# Fitting a helical minibinder to Csm2

How do you cover an oily patch that is surrounded by charges? This site on the CRISPR system Cms protein Csm2, from Campylobacterales, mixes hydrophobic side chains with acidic and basic ones, spread over helices and loops. A binder has to fit the nonpolar surface while compensating any polar groups it takes out of water.

Target sequence: MNGYNRNGGGNYNAGNKPQADFLPPIVLDYKKNPNLFDETAKIVADLVSARTKATQIRAFYDYIIELEQKSNSEDFSEVLPFVKMLNSKAAYSKSRKCSSDEFVEMINKCVAQVKTKDDLRVFKLFFEAVIGFAKK

Starting minibinder, 65 residues: SMEEWQELARELLRQAAKAPYGSPRYRALIEALIRLLDLIREPEDISPEEAEAILAQARRVIAAQ

Backbone model:
């Protein structure tokens, strides 16, 4: 099956497994992507909600709100590790079949772009838009 | 091939982004894309006959508009 990349020691998913490119580009900078909260969020919501439970989407959103609130009272260096922990939480949710590859991809792509308090605020707003379109 | 499937998925996505949200064409593009992503991610779980049906659906929807 996979005969290409045999990087030592690592779990490497090259070759026959898809790379994380099946969502539209998500750029958490609305100056660079003015469609972030509309066209992008619409498509992401439809792809994510197809195989991710609404309760899981809401649970992650609620936690993101808590992290953003913390960012208002703590140094962002204290908040950022927990933002990055969303990646493992999403992987765990998928392993329990409560979410999907699309949800994990969304979380991974967004978390990778969160470097500052302002980034976290935009991430929260994007997630809110996704929830808004997923309800329909 | 996997590369062809991924190119089809990108084209479905590109066209869905241009279609009026919620339109019959938009829904057809999204449905085809969801099925194609299942094939890309778990090809061993899908029979050759079903795989051909998925690919045919994707190509037909792309060609319709």
């Amino acid at each position: 099956m996979n005969g290409y990349n045999r990087n030592g020691g690592g779990n490497y998913n090259a070759g026959n497994k898809p790379q994380a490119d099946f969502l539209p580009p998500i750029v958490l900078d609305y100056k660079k992507n003015p469609n972030l909260f509309d066209e992008t969020a619409k498509i992401v919501a439809d792809l994510v909600s197809a195989r991710t439970k609404a309760t899981q989407i809401r649970a992650f959103y609620d936690y993101i709100i808590e992290l953003e609130q913390k960012s208002n009272s703590e140094d962002f260096s204290e908040v950022l590790p927990f933002v990055k922990m969303l990646n493992s939480k999403a992987a765990y949710s998928k392993s329990r079949k409560c979410s999907s590859d699309e949800f994990v991809e969304m979380i991974n792509k967004c978390v990778a772009q969160v470097k500052t308090k302002d980034d976290l605020r935009v991430f929260k707003l994007f997630f809110e838009a996704v929830i808004g379109f997923a309800k329909k | 091939s996997m590369e062809e499937w991924q190119e089809l998925a990108r084209e479905l996505l590109r066209q869905a982004a241009k279609a009026p949200y919620g339109s019959p064409r938009y829904r057809a593009l999204i449905e085809a894309l969801i099925r194609l992503l299942d094939l890309i991610r778990e090809p061993e779980d899908i029979s050759p006959e079903e795989a051909e049906a998925i690919l045919a659906q994707a190509r037909r929807v792309i060609a319709a508009q």

All structures and outcomes here are predictions from a structural model, plausible but untested by experiment. Each variant is built on the best design so far, the incumbent, and compared with it. Substitutions are always in the binder.

## I40M

Relative to the incumbent, I40M makes the predicted interaction weaker. I40, in the binder's second helix, only grazes target F22, and the model cannot place the methionine variant reliably. So light a contact does not explain the loss.

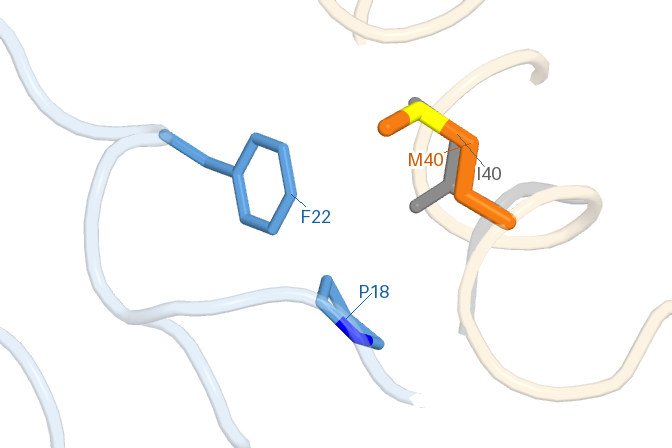
I40M laid onto the earlier pose, with the old side chain in gray, the new one in orange and target P18 and F22 in blue. Dashes in these pictures mark polar contacts in a single prediction; the text follows the consensus of the predictions, so the two can differ.

## Y26D

The Y26D variant's modelled hold on the target is looser. The tyrosine rests against target I43 and hydrogen-bonds to target D46. No dependable pose emerges with aspartate, which probably gives up the ring's packing and brings a negative charge toward another.

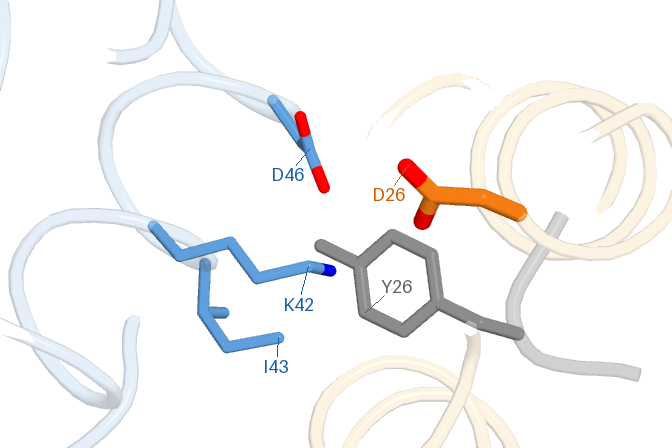
Y26D beside target K42, I43 and D46.

## R41M

The R41M change decreases the binder's predicted affinity. This second-helix arginine forms salt bridges with target D101 and E102. The variant's placement is uncertain, but neutral methionine cannot pair with those acids, which likely accounts for the drop.

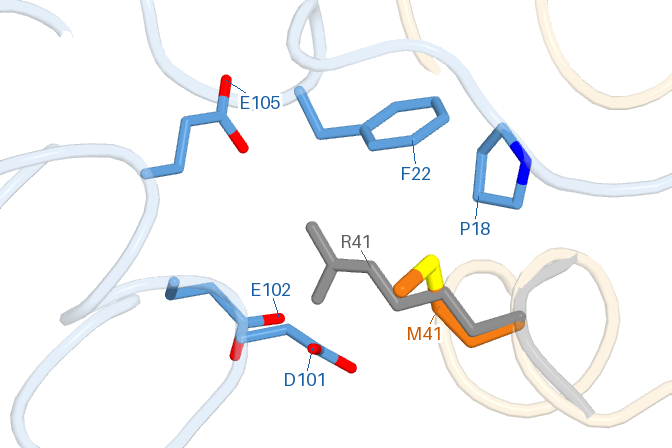
R41M overlaid on the earlier pose, near target F22, D101 and E102.

## L13P and A16D

What L13P and A16D produce is much weaker predicted binding. In the first helix, L13 lies against target L23 and P24, while A16 brushes target I43. The variant has no clear docking position. Proline may disrupt the helix, and aspartate may put a charge against nonpolar surface, but their effects cannot be separated.

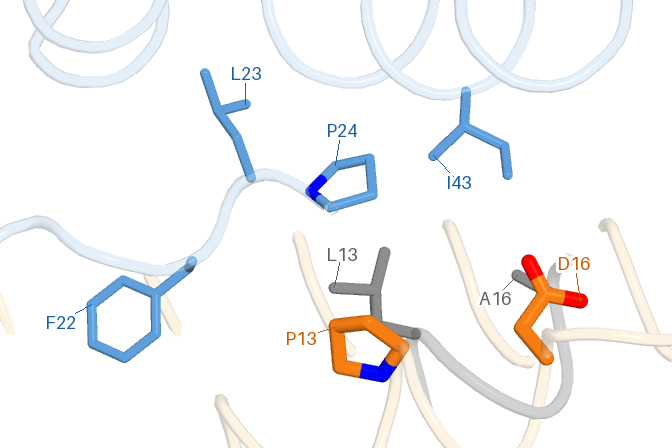
L13P and A16D with target F22, L23, P24 and I43.

## L13V, A17L and I34W

According to the model, L13V, A17L and I34W together decrease binding. Beforehand, L13 meets target L23 and P24, A17 just reaches target I43, and I34 sits on target A50. The new contacts are unresolved. Valine may be too short, or either larger residue may crowd the interface.

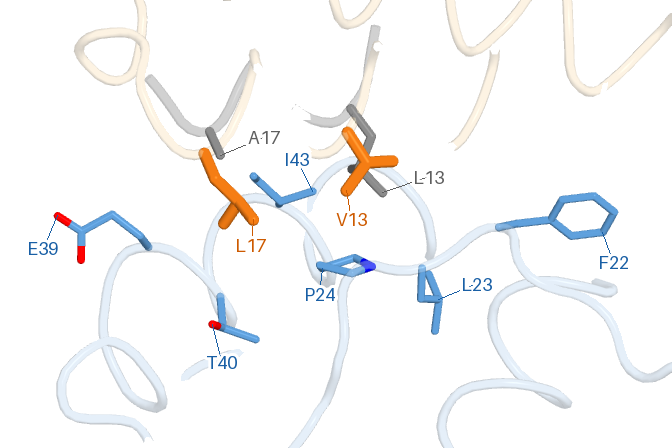
L13V and A17L near target L23, P24, E39 and I43.

## L13K

L13K makes the predicted interaction far stronger, and this variant becomes the incumbent. Leucine offers only nonpolar contact with target L23 and P24. Lysine still leans on P24 and adds hydrogen bonds to the target backbone at D21 and F22. It seems to suit this loop because its carbon chain can pack while its terminal amine reaches backbone carbonyls.

Elsewhere, binder A16 settles against target I43, the backbone of binder A19 hydrogen-bonds to target K42, and binder Y21 bonds to the backbone of target F133. Binder R41 loses its packing against target D101 but keeps the salt bridge.

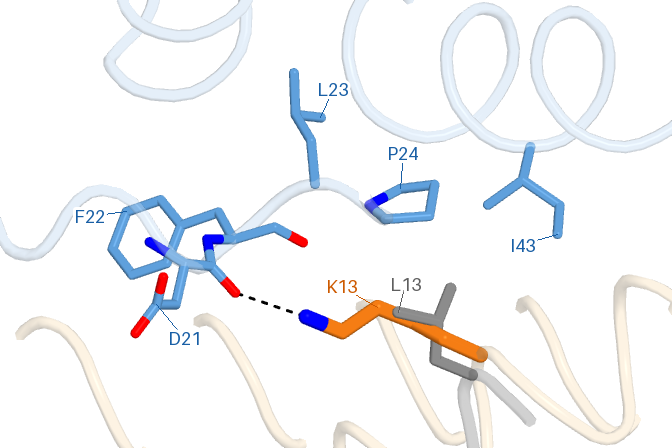
L13K with target D21, F22, L23 and P24.

## K13D, I30L and L37G

With K13D, I30L and L37G, the computed hold is much looser than the incumbent's, and no trustworthy complex results. Aspartate cannot donate lysine's hydrogen bonds, and glycine removes the side chain that covers target F22 and L47. Either could be costly, though a contribution from I30L, at a position that skims target I43 and D46, cannot be excluded.

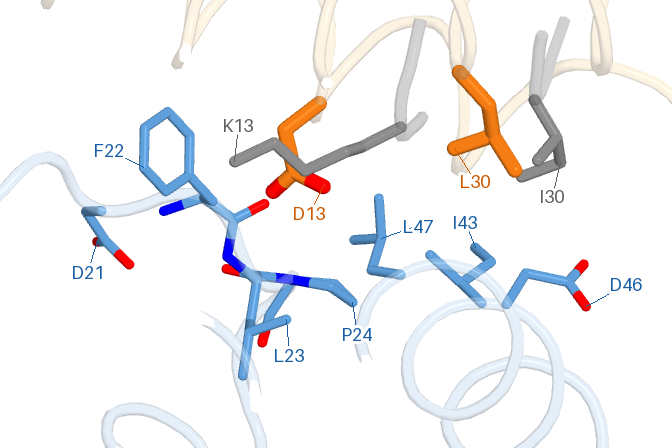
K13D and I30L with target D21, F22, I43 and D46.

## A19V

A19V sharply decreases the expected affinity. A19 sits in the loop between the binder's first and second helices, where its backbone hydrogen-bonds to target K42. Valine keeps no lasting target contact. Because it branches right next to the backbone, it may disfavor the loop shape that presents this bond.

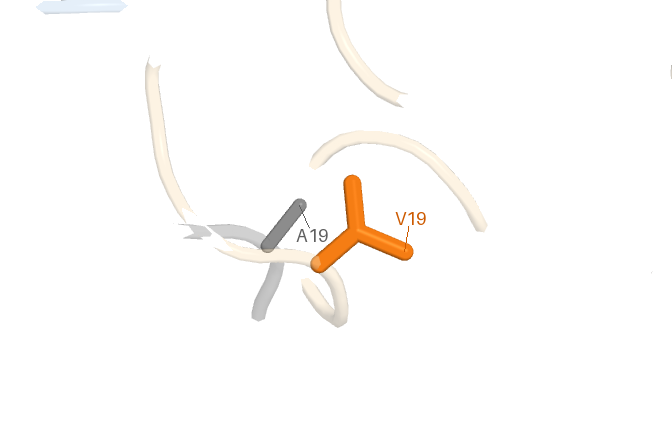
A19V, with no target residue close enough to be drawn.

## Q6R and A19V

Pairing Q6R with A19V produces weaker predicted binding. Position 6 trades a glancing contact with target Q19 for one with target D21, and valine again loses the bond to target K42. The penalty is smaller than for A19V alone, so Q6R appears to compensate in part, perhaps through a new salt bridge between binder R10 and target D21.

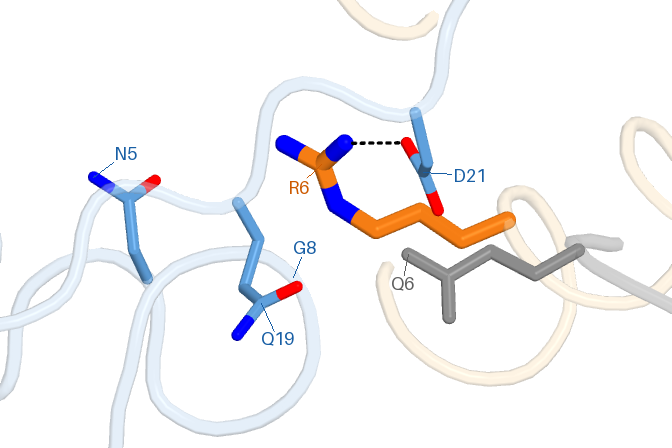
Q6R near target Q19 and D21.

## L37M

In the model, L37M greatly decreases binding. Methionine keeps leucine's contacts with target F22 and L47 and also reaches target E102, while binder K13 and I40 gain packing against target F22. The contacts do not explain this result, a reminder that touching more of the target need not mean fitting it better.

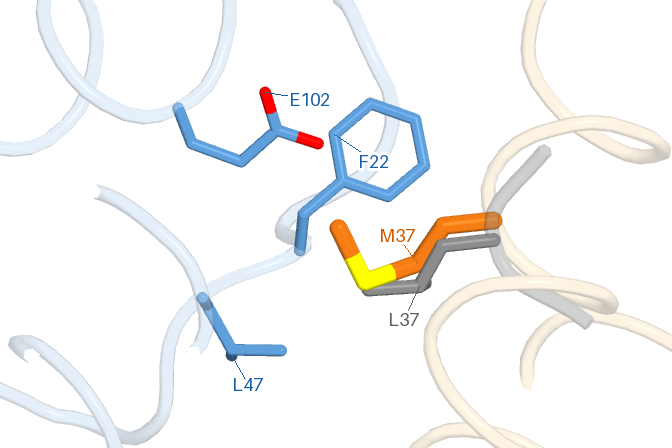
L37M among target F22, L47 and E102.

## A17D

Relative to the incumbent, A17D makes the computed interaction far weaker. The alanine lightly touches target E39, K42 and I43, and the variant cannot be positioned with confidence. Despite the nearby lysine, aspartate may be repelled by E39 or lose too much of its water beside I43.

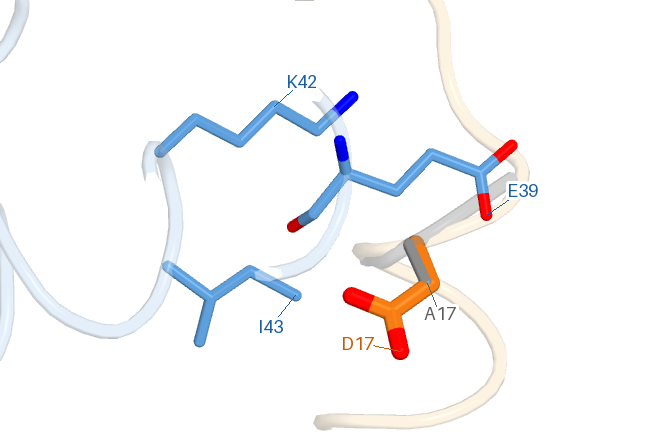
A17D laid onto the earlier pose, with target E39, K42 and I43.

## W5R and Y21R

With W5R and Y21R, the predicted hold is firmer, and both substitutions carry forward. Position 5 makes no steady target contact before or after. In the binder's loop, R21 preserves tyrosine's contacts with target K42 and F133 and adds a salt bridge to target D46. Binder K18 also pairs with target E39, and the backbone of binder A16 bonds to target K42. The new charge pairs are a plausible cause, but neither substitution is tested alone.

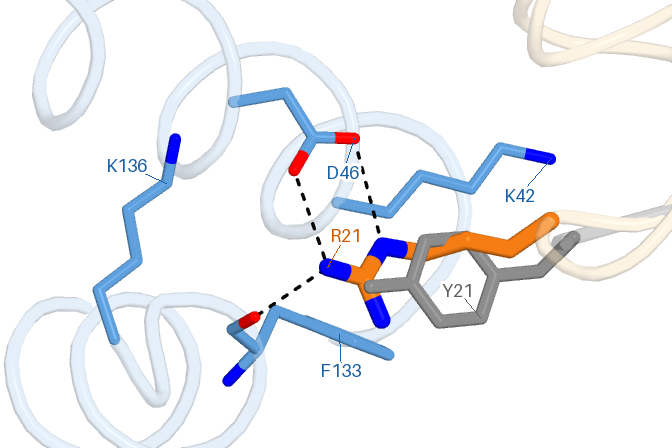
Y21R with target K42, D46, F133 and K136.

## K18R and R41G

Together, K18R and R41G greatly decrease the modelled affinity. In the incumbent, K18 pairs with target E39, and R41 with target D101 and E102. The variant's binding mode is unclear. K18R conserves its charge, so suspicion falls on glycine, which removes salt bridges and can destabilize a helix. That reading fits R41M but remains an inference.

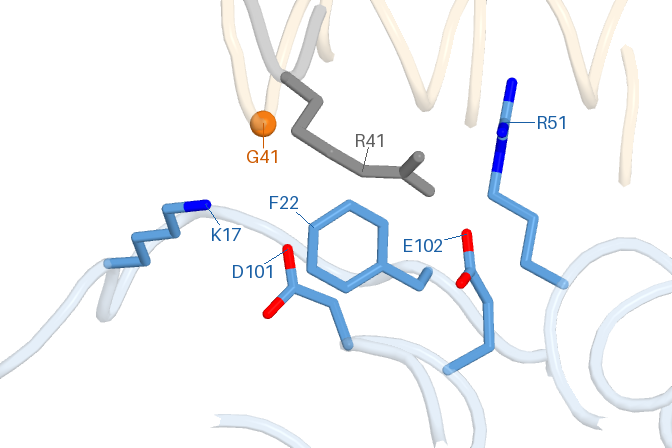
R41G near target F22, R51, D101 and E102.

## A19S, L37V and R41F

A19S, L37V and R41F produce far weaker predicted binding, with no convincing bound arrangement. Serine could disturb the loop's backbone bond to target K42, valine has less reach toward target F22 and L47, and phenylalanine cannot form salt bridges with target D101 and E102. Any of these could contribute.

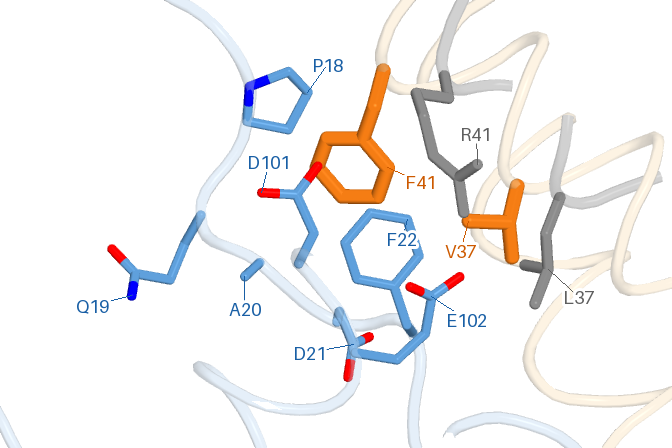
R41F and L37V with target F22, D101 and E102.

## A16L

According to the model, A16L decreases binding by a wide margin. Alanine nestles against target I43 while its backbone bonds to target K42. The leucine variant finds no settled pose, suggesting that the helices approach too closely here for a bulky side chain.

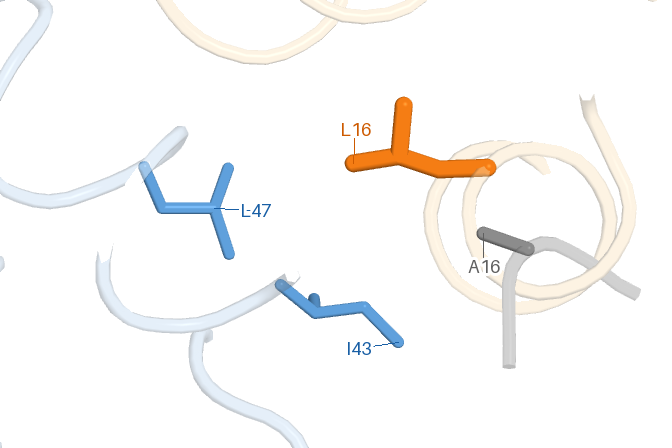
A16L beside target I43 and L47.

## A19Q, R21H and R27D

A19Q, R21H and R27D make the predicted interaction stronger, and all three enter the incumbent. Q19 keeps the backbone bond to target K42, so size alone is unlikely to be valine's problem there. H21 replaces the salt bridge to target D46 with a hydrogen bond and packs against target K136 as well as K42 and F133.

Position 27 has no stable target contact in either form. Meanwhile, binder A16 loses its bond to target K42, and binder K18 its pairing with target E39. Histidine may fit more snugly, but the gain belongs to the whole set.

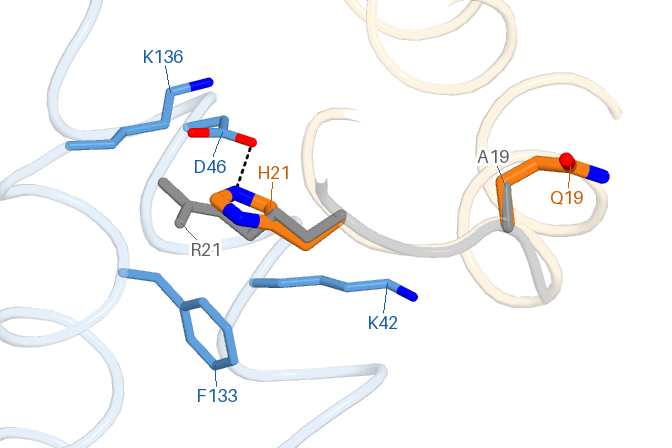
R21H and A19Q with target K42, D46, F133 and K136.

## E42I

Judged against the incumbent, the E42I variant's modelled hold is looser. This position lies in the loop after the binder's second helix, and neither side chain engages the target consistently, so the contacts offer no explanation.

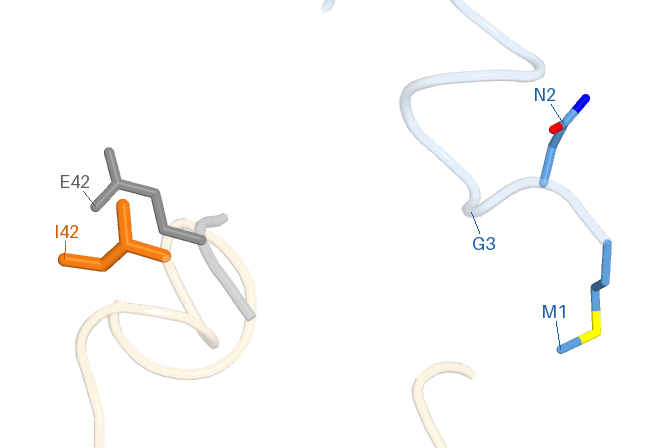
E42I with target M1, N2 and G3.

## E42S

E42S leaves the predicted affinity about the same, and the incumbent keeps its glutamate. Serine also makes no persistent target contact. Since the charge seems dispensable, isoleucine's cost may come from its hydrophobicity or branched shape.

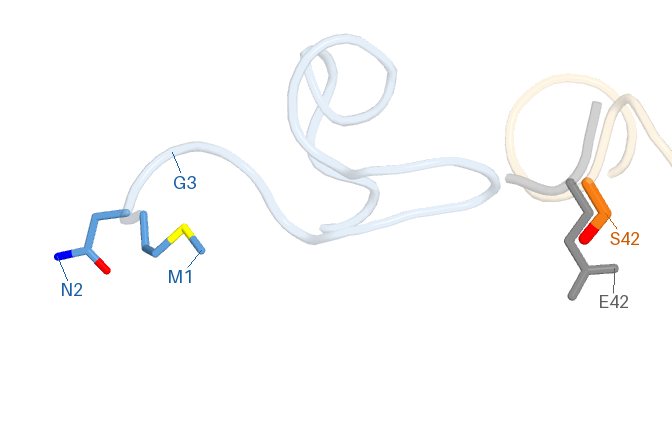
E42S with target M1, N2 and G3.

## D38H

What D38H produces is weaker computed binding. The second-helix aspartate forms a salt bridge with target R51, whereas histidine finds no steady partner. Binder R41 also loses its bridge to target D101 and packs against target R51. The aspartate may therefore help offset the charge of these neighboring arginines.

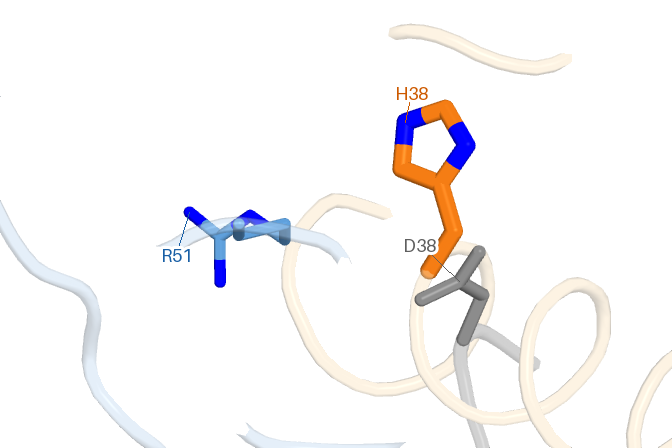
D38H beside target R51.

## The resulting design

The best design carries W5R, L13K, A19Q, Y21H (by way of arginine) and R27D. It is predicted to bind far better than the start, and its interface is modelled with confidence.

Final sequence: SMEERQELARELKRQAAKQPHGSPRYDALIEALIRLLDLIREPEDISPEEAEAILAQARRVIAAQ

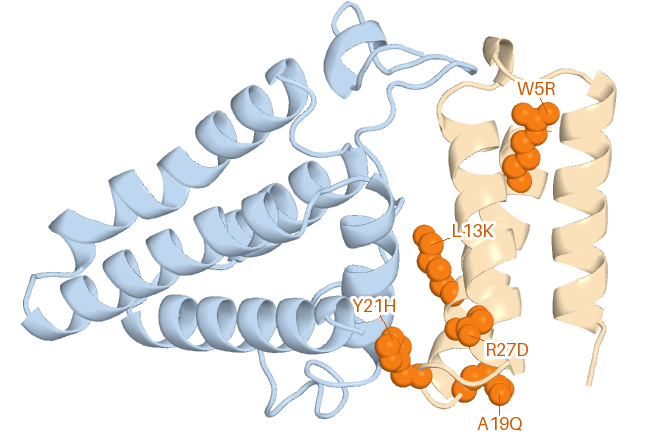
The final complex, with the target in pale blue, the binder in pale orange and side chains that differ from the start as orange spheres.

## What Csm2 wants from a binder

In the binder's first helix, the predictions favor lysine at position 13, the only substitution to bring a gain by itself, which hydrogen-bonds to the target backbone from D21 to L23. They favor alanine at 16 and 17, close to target K42 and I43.

In the binder's loop, alanine or glutamine at 19 preserves the backbone bond to target K42. The higher-ranked designs have histidine or arginine at 21, combining packing with a polar link to target D46.

Along the second helix, the model prefers tyrosine at 26, also bonded to target D46, and leucine at 37 against target F22 and L47. Binder L33 shares that hydrophobic patch but is never varied. Complementary charges complete the interface, with aspartate at 38 facing target R51 and arginine at 41 facing target D101 and E102.

The predictions argue against bulk at 16, aspartate at 17 or 26, valine at 19, methionine at 37 or 40, isoleucine at 42, and removing the charge at 38 or 41.